# Reading a nanobody interface on glutathione peroxidase

The nanobody covers a surface of glutathione peroxidase made of β-strands and neighbouring loops. Leucine and valine side chains form a nonpolar patch there, with polar and charged residues around it.

Target sequence: MTEPETTPPVETVAAGDVPPDHLAINPRSPHFDAEKLRRGIGIRFKGVVRNNVEEYCISEGWVRVQAGRTTDRKGNPLTLKLTGPVEAWYEDLGENPPVAKI

Starting nanobody: QVQLVESGGGLVQAGGSLRLSCAASGSISSINIMGWYRQAPGKERELVAAITSDGNTYYADSVKGRFTISRDNAKNTVYLQMNSLKPEDTAVYYCNFKEYTDYGGDLDQEDYWGKGTPVTVSS

Backbone model:
């Protein structure tokens, strides 16, 4: 995820320079934020670093991912909501960045 | 190890309605997609409608506004309400169940298919 978000988080425990509570890569989403996304967003879900997350919410504890091979041929992707603990950090901060988490 | 049982197909006049049902039984994961594909003679099988376990839906452009997909998670059953049917909706309709397992950063997908239920829309 590489797009910024300006809405302040509601229920996160954050220290320092961390991503917002809720971000989406879809430019039509109210949670899209190009400047924050451009920094690179690392995501850990249920303790595992995960790529290809389309949207996350730390306070509500979920991520959205594409359903792999389940997209139709006309480019209308289905996404699946996976529930669990979410942690996020900015990838441009180098070693040991501050982590947004509950 | 998922078994699918379809019902509700048949013959109907153009402008009419049908409701398809598909019940999934066996060991059902919490992360899944249920839906319908259709195949008319001489055509490729196409996705008609799908609904995820968290309620996200997809419809093919040719059926938007006429068909409604819904699910009952307690019964593991998906429904397709087909209204304003047209002769071009004539096809065999196949229930599809996509089961997902999350084992550490990737989703593993397994597909299950019903035997198909014919739908014929007469002019």
């Amino acid at each position: 995820m590489t797009e910024p978000e300006t809405t302040p988080p509601v229920e996160t425990v954050a220290a320092g320079d961390v991503p917002p509570d809720h971000l989406a890569i879809n430019p039509r989403s109210p949670h899209f934020d190009a400047e924050k996304l451009r920094r690179g967003i690392g995501i850990r879900f249920k303790g595992v670093v995960r790529n290809n997350v389309e949207e996350y919410c730390i306070s509500e504890g979920w991520v959205r991912v594409q359903a792999g091979r389940t997209t139709d041929r006309k480019g209308n992707p289905l996404t699946l909501k996976l529930t669990g603990p979410v942690e996020a950090w900015y990838e441009d901060l180098g070693e040991n960045p501050p982590v947004a988490k509950i | 190890q998922v078994q699918l049982v379809e019902s509700g197909g048949g013959l109907v006049q153009a402008g009419g309605s049908l409701r398809l049902s598909c019940a999934a039984s066996g060991s059902i994961s919490s992360i899944n997609i249920m839906g319908w594909y259709r195949q008319a003679p001489g055509k490729e099988r196409e996705l008609v409608a799908a609904i995820t376990s968290d309620g996200n839906t997809y419809y093919a452009d040719s059926v938007k506004g006429r068909f409604t997909i819904s699910r009952d998670n307690a019964k593991n059953t998906v429904y397709l309400q087909m209204n304003s049917l047209k002769p071009e909706d004539t096809a065999v309709y196949y229930c599809n169940f996509k089961e997902y397992t999350d084992y550490g950063g990737d989703l593993d997908q397994e597909d299950y298919w019903g035997k198909g239920t014919p739908v014929t829309v007469s002019s």

All structures and binding effects here are computed, not measured. Numbering is sequential along each chain, and residues belong to the nanobody unless assigned to the target. CDR1, CDR2 and CDR3 are its binding loops. Each mutant is made from and compared with the reference, the best design so far.

## 1. Tyr100→Ala

Q: What happens when CDR3 receives Tyr100→Ala?

A: The modelled interface deteriorates sharply. Tyr100 rests against target Ala67 and Leu80, whereas the mutant cannot be placed reliably. A methyl group is probably too small to cover this nonpolar spot.

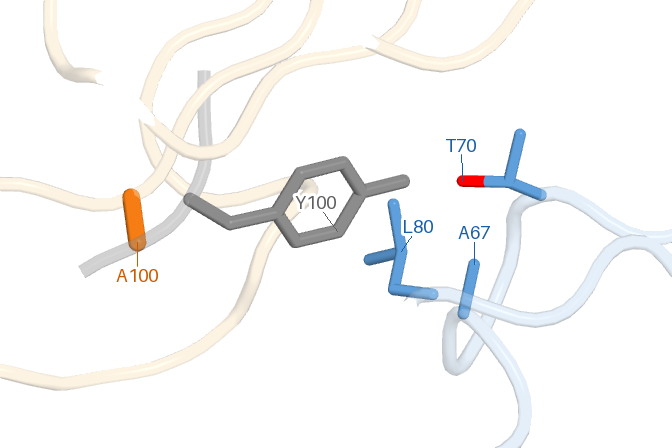
Tyr100→Ala is overlaid on the reference pose, with the old side chain gray, the new one orange, and target Ala67, Thr70 and Leu80 blue. Throughout, dashed lines are the polar contacts of just the one model drawn; the text follows the consensus of the predictions, so the two can differ.

## 2. Ile31→Glu and Gln109→Ala

Q: How do Ile31→Glu in CDR1 and Gln109→Ala in CDR3 fare together?

A: The mutant scores below the reference, and its placement is uncertain. Ile31 lies against target Leu80 and Leu82, while Gln109 only grazes target Ala67 and Thr70. Putting a charge beside leucines is a plausible cost, though neither substitution is tested alone.

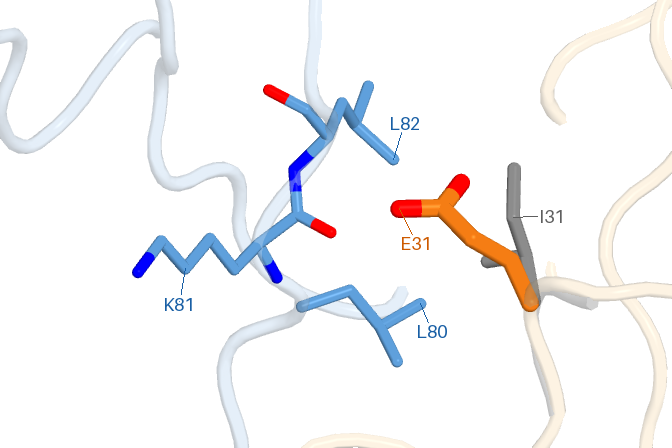
Ile31→Glu is overlaid on the reference pose beside target Leu80, Lys81 and Leu82.

## 3. Ile31→Asp and Tyr100→Phe

Q: What is the effect of Ile31→Asp with Tyr100→Phe?

A: The predicted effect is strongly negative, and no dependable pose emerges. Both original residues touch target Leu80. Phenylalanine keeps the ring but lacks the hydroxyl, and aspartate brings charge to a nonpolar patch. Either could contribute.

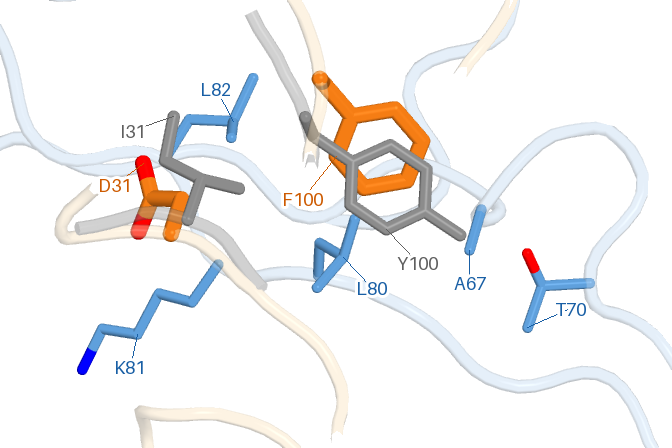
Ile31→Asp and Tyr100→Phe are overlaid on the reference pose near target Ala67, Leu80 and Leu82.

## 4. Asp54→Ala

Q: What does Asp54→Ala do in CDR2?

A: It is predicted to diminish binding greatly. Asp54 forms a salt bridge with target Arg64 and leans on target Lys81, while the mutant has no trustworthy pose. Alanine's short side chain presumably offers nothing to replace those interactions.

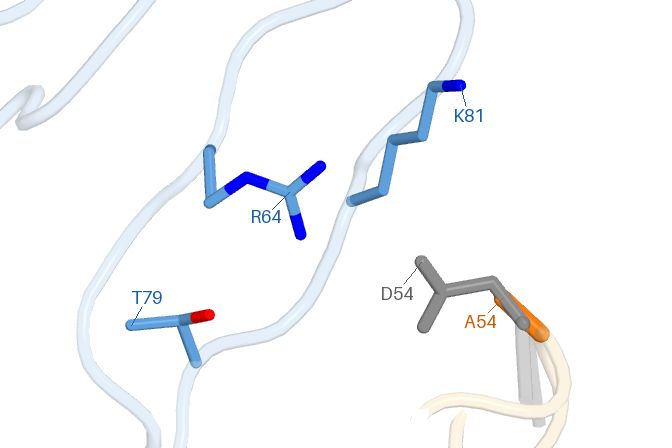
Asp54→Ala is shown with target Arg64, Thr79 and Lys81.

## 5. Thr52→Val and Tyr100→Thr

Q: What follows from Thr52→Val in CDR2 plus Tyr100→Thr?

A: The modelled interaction gets much weaker. Both original side chains cover target Leu80, and the mutant's position is unresolved. Valine keeps threonine's shape without its hydroxyl, while position 100 loses its ring. The latter echoes mutant 1, but the effects cannot be separated.

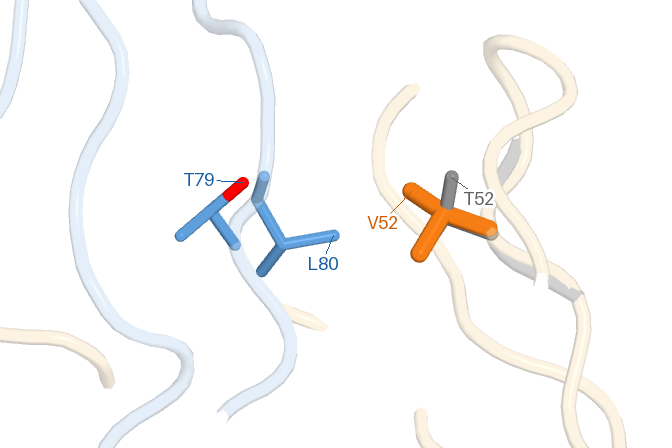
Thr52→Val is overlaid on the reference pose near target Thr79 and Leu80.

## 6. Ile31→Leu and Asp54→Gln

Q: How does Ile31→Leu with Asp54→Gln compare?

A: The modelled interface improves, and this mutant becomes the reference. Leu31 keeps contact with target Leu82, though positions 31 and 33 both lose target Leu80. Gln54 gives up the salt bridge, lies against target Leu80 and Lys81, and hydrogen-bonds to that lysine's backbone. Its longer, polar side chain may supply what alanine could not, although either substitution could drive the gain.

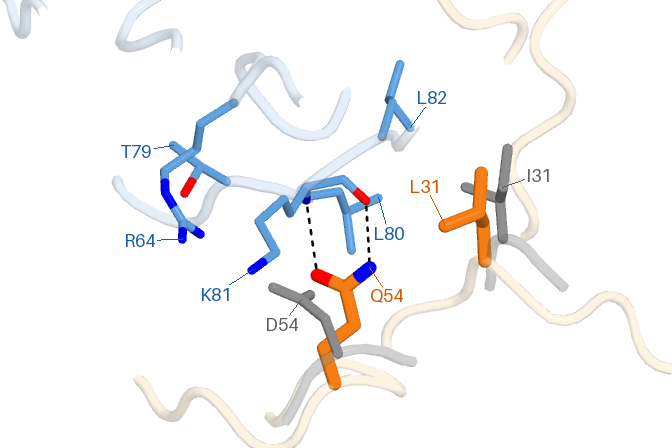
Ile31→Leu and Asp54→Gln appear with target Arg64, Leu80, Lys81 and Leu82.

## 7. Tyr58→Met

Q: What happens with Tyr58→Met in CDR2?

A: It is predicted to boost binding and is carried forward. In the reference, Tyr58 touches target Pro77 and Leu78. Methionine keeps both and adds target Thr71 and Asp72, probably because a flexible chain follows this loop better than a ring. Framework Asp61 also gains a salt bridge with target Arg73.

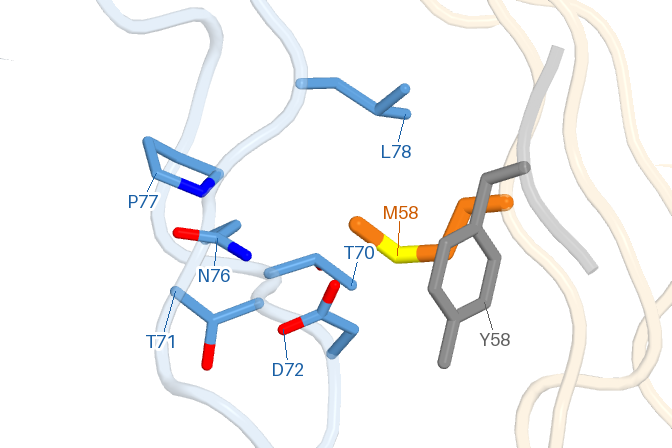
Tyr58→Met is shown with target Thr71, Asp72, Pro77 and Leu78.

## 8. Lys98→Arg and Glu99→Gln

Q: What do Lys98→Arg and Glu99→Gln do in CDR3?

A: The mutant scores far below the reference. Neither original residue contacts the target consistently, nor does Gln99. Arg98 brushes target Gly68 and Arg69, and Tyr100 gains a hydrogen bond to the target's Gly68 backbone. These contacts do not explain the loss.

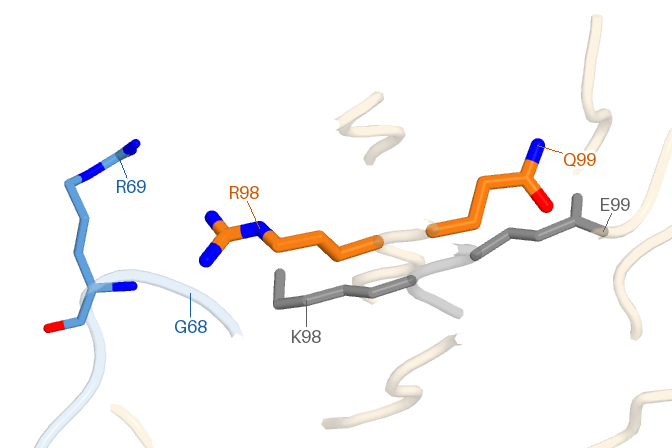
Lys98→Arg and Glu99→Gln appear with target Gly68 and Arg69.

## 9. Ile33→Leu and Met58→Ile

Q: How does Ile33→Leu in CDR1 fare alongside Met58→Ile?

A: The modelled interaction gets weaker. Leu33 keeps target Leu78 and adds target Thr70, and Tyr100 gains a hydrogen bond to the target's Ala67 backbone. Ile58, however, loses target Pro77. Its branched shape may fit the loop less well, though its role is not isolated.

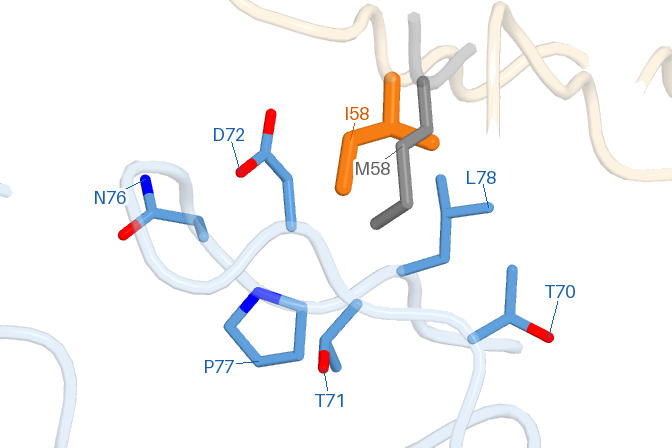
Met58→Ile is shown with target Thr71, Asp72, Pro77 and Leu78.

## 10. Gly105→Glu and Leu107→Glu

Q: What results from Gly105→Glu and Leu107→Glu in CDR3?

A: The modelled interface deteriorates greatly. Position 107 loses target Val65, and the faint contacts of position 105 shrink to target Arg50 alone. The nanobody shifts, parting Ile33 from target Leu78 and breaking Asp102's salt bridge with target Arg50. Replacing a nonpolar contact with charge, or losing glycine's flexibility, may unseat the loop.

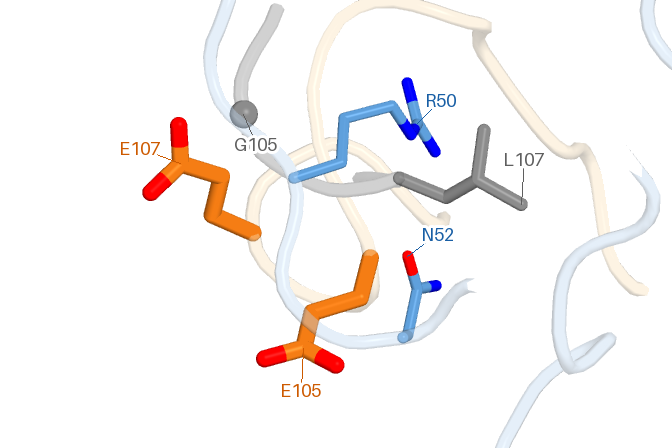
Gly105→Glu and Leu107→Glu appear near target Arg50 and Asn52, with the reference overlaid on the mutant's pose.

## 11. Gln54→Pro and Asp102→Met

Q: What is the effect of Gln54→Pro with Asp102→Met in CDR3?

A: The pair is predicted to diminish binding sharply, and no reliable placement is found. Proline lacks the amide that glutamine can offer the target's Lys81 backbone, and methionine cannot form a salt bridge with target Arg50. Either loss could matter.

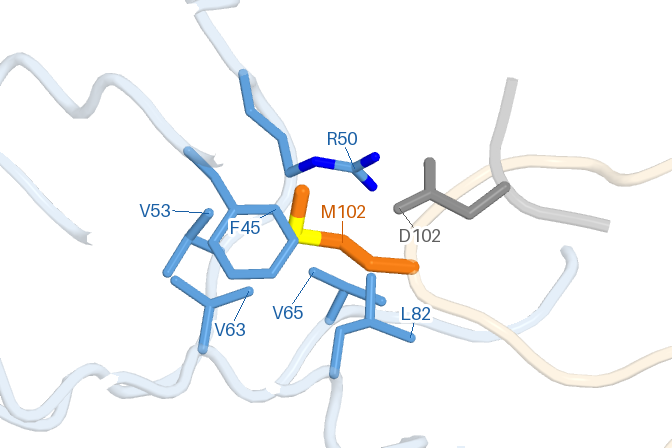
Asp102→Met is overlaid on the reference pose near target Phe45, Arg50, Val65 and Leu82.

## 12. Leu107→Ile

Q: How does Leu107→Ile compare?

A: It scores far below the reference. Isoleucine retains target Val65 and adds target Leu82, while Ile33 gains target Ala67, so the contacts leave the result unexplained. Branching closer to the backbone might strain CDR3.

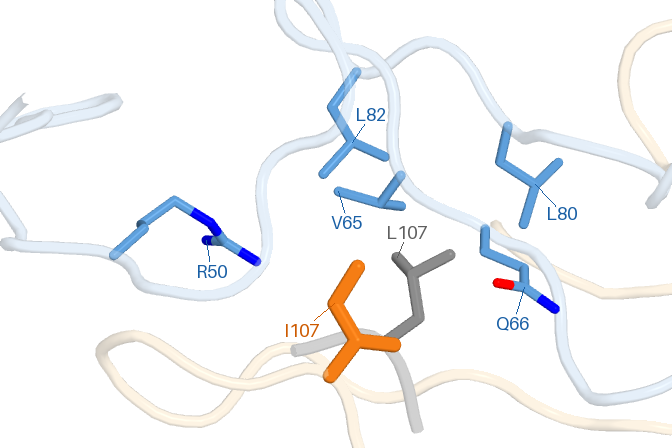
Leu107→Ile is shown with target Val65, Leu80 and Leu82.

## 13. Asp102→Tyr and Asp106→Gln

Q: What happens when CDR3 receives Asp102→Tyr and Asp106→Gln?

A: The predicted effect is strongly negative, leaving the pose uncertain. Asp102 pairs with target Arg50, and Asp106 skims target Arg50 and Asn52. Removing both negative charges near that arginine probably costs electrostatic attraction.

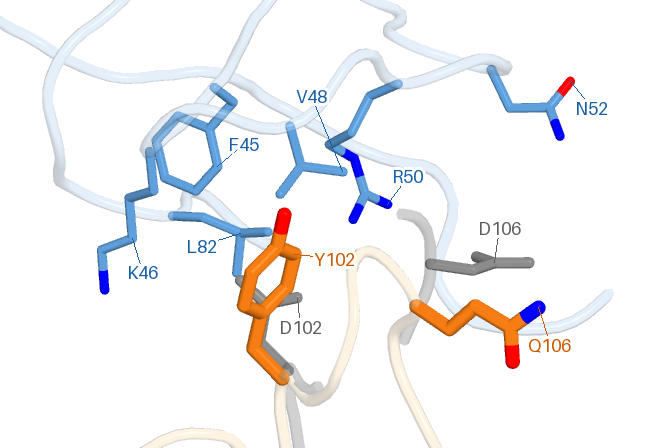
Asp102→Tyr and Asp106→Gln appear with target Phe45, Lys46, Arg50 and Asn52.

## 14. Met58→Phe and Asp106→Gln

Q: What follows from Met58→Phe plus Asp106→Gln?

A: The modelled interface deteriorates. Of methionine's partners, Phe58 keeps only target Leu78, and Asp61 loses its salt bridge with target Arg73. Gln106 still grazes target Arg50. A rigid ring may suit position 58 poorly, as mutant 7 suggests, though Gln106 could contribute.

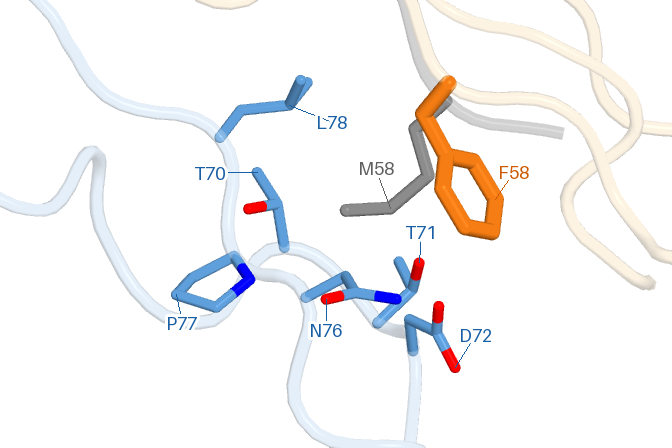
Met58→Phe is shown with target Thr71, Asp72, Pro77 and Leu78.

## 15. Ile33→Phe and Asn56→His

Q: How does Ile33→Phe fare with Asn56→His in CDR2?

A: The modelled interaction gets much weaker. Phe33 keeps target Leu78 and adds target Thr70. Asn56 lightly touches target Arg64, Leu78 and Thr79, while histidine brushes only the last. Tyr100 gains a hydrogen bond to the target's Ala67 backbone, but Asp61's salt bridge disappears. The added bulk may disturb the fit.

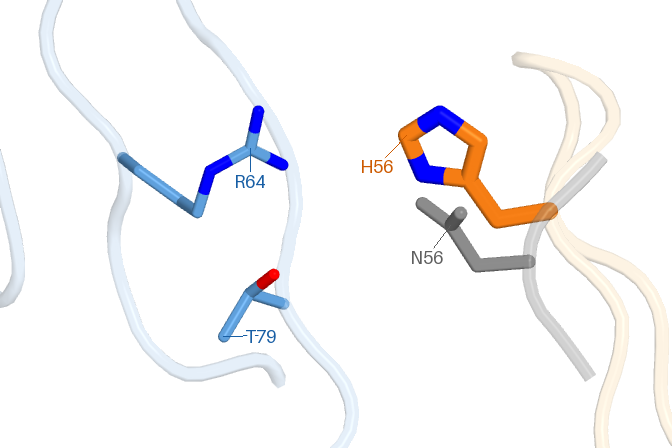
Asn56→His appears with target Arg64 and Thr79.

## 16. Ile33→Val and Asn56→Met

Q: How does Ile33→Val fare with Asn56→Met?

A: The modelled interaction gets stronger, and both substitutions join the reference. Met56 turns glancing contacts into packing against target Leu78 and Thr79. Val33 eases away from target Leu78, only skimming it and target Ala67. Tyr100 gains hydrogen bonds to the target backbone at Ala67 and Gly68. Methionine may take over packing as valine makes room, but neither is tested alone.

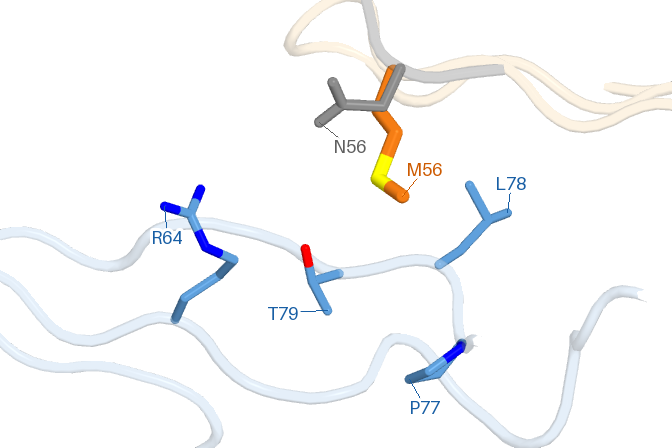
Asn56→Met is shown with target Arg64, Pro77, Leu78 and Thr79.

## 17. Tyr100→Leu and Asp102→Glu

Q: What results from Tyr100→Leu with Asp102→Glu?

A: Predicted binding is about unchanged, so the reference stays. Leu100 keeps only its packing against target Ala67, losing the backbone hydrogen bonds. Glu102 pairs with target Lys46 instead of Arg50 and touches target Leu82. Gln109 gains a hydrogen bond to the target's Arg69 backbone, while Asp61 loses packing against target Arg73. Gains and losses plausibly cancel.

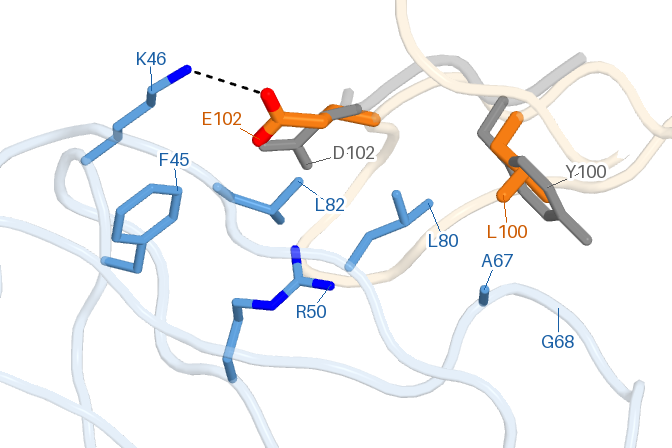
Tyr100→Leu and Asp102→Glu appear with target Lys46, Arg50, Ala67, Gly68, Leu80 and Leu82.

## What this target wants from a binder

Mutant 16 is the best overall, carrying Ile31→Leu, Ile33→Val, Asp54→Gln, Asn56→Met and Tyr58→Met. It scores far above the starting nanobody, and its interface is predicted with confidence.

Final nanobody: QVQLVESGGGLVQAGGSLRLSCAASGSISSLNVMGWYRQAPGKERELVAAITSQGMTMYADSVKGRFTISRDNAKNTVYLQMNSLKPEDTAVYYCNFKEYTDYGGDLDQEDYWGKGTPVTVSS

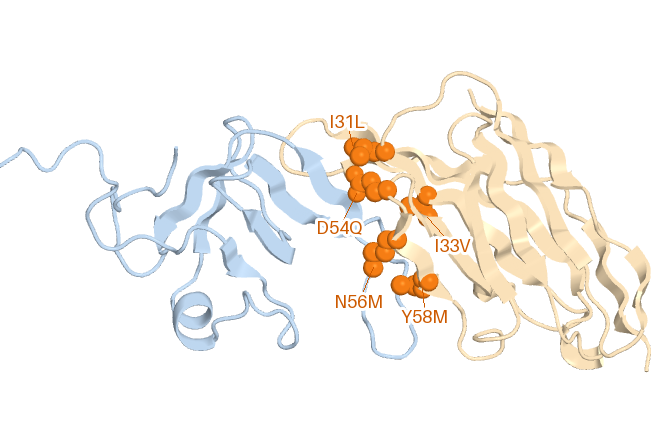
The final complex shows the target in pale blue and the nanobody in pale orange, with side chains that differ from the start as orange spheres.

The predictions favor nonpolar cover for the target's strands: Leu31 on target Leu82, Leu107 on target Val65 and Leu82, and Tyr100 on target Ala67 and Leu80, where it also hydrogen-bonds to the backbone at Ala67 and Gly68. Position 100 seems to need bulk, since leucine is tolerated alongside Glu102. Around target Leu78 and its loop, they favor flexible methionines at 56 and 58, with compact Thr52 and Val33 nearby.

The favored polar contacts are Gln54 with the target's Lys81 backbone, Asp61 with target Arg73, and an acidic residue at 102 with target Arg50 or Lys46.

The clearest predicted penalties come from alanine at 54 or 100 and isoleucine at 107. Paired substitutions also argue, less directly, against acidic residues at 31, 105 or 107, rings at 33, 56 or 58, proline at 54, a neutral residue at 102, and changing Lys98 and Glu99 together.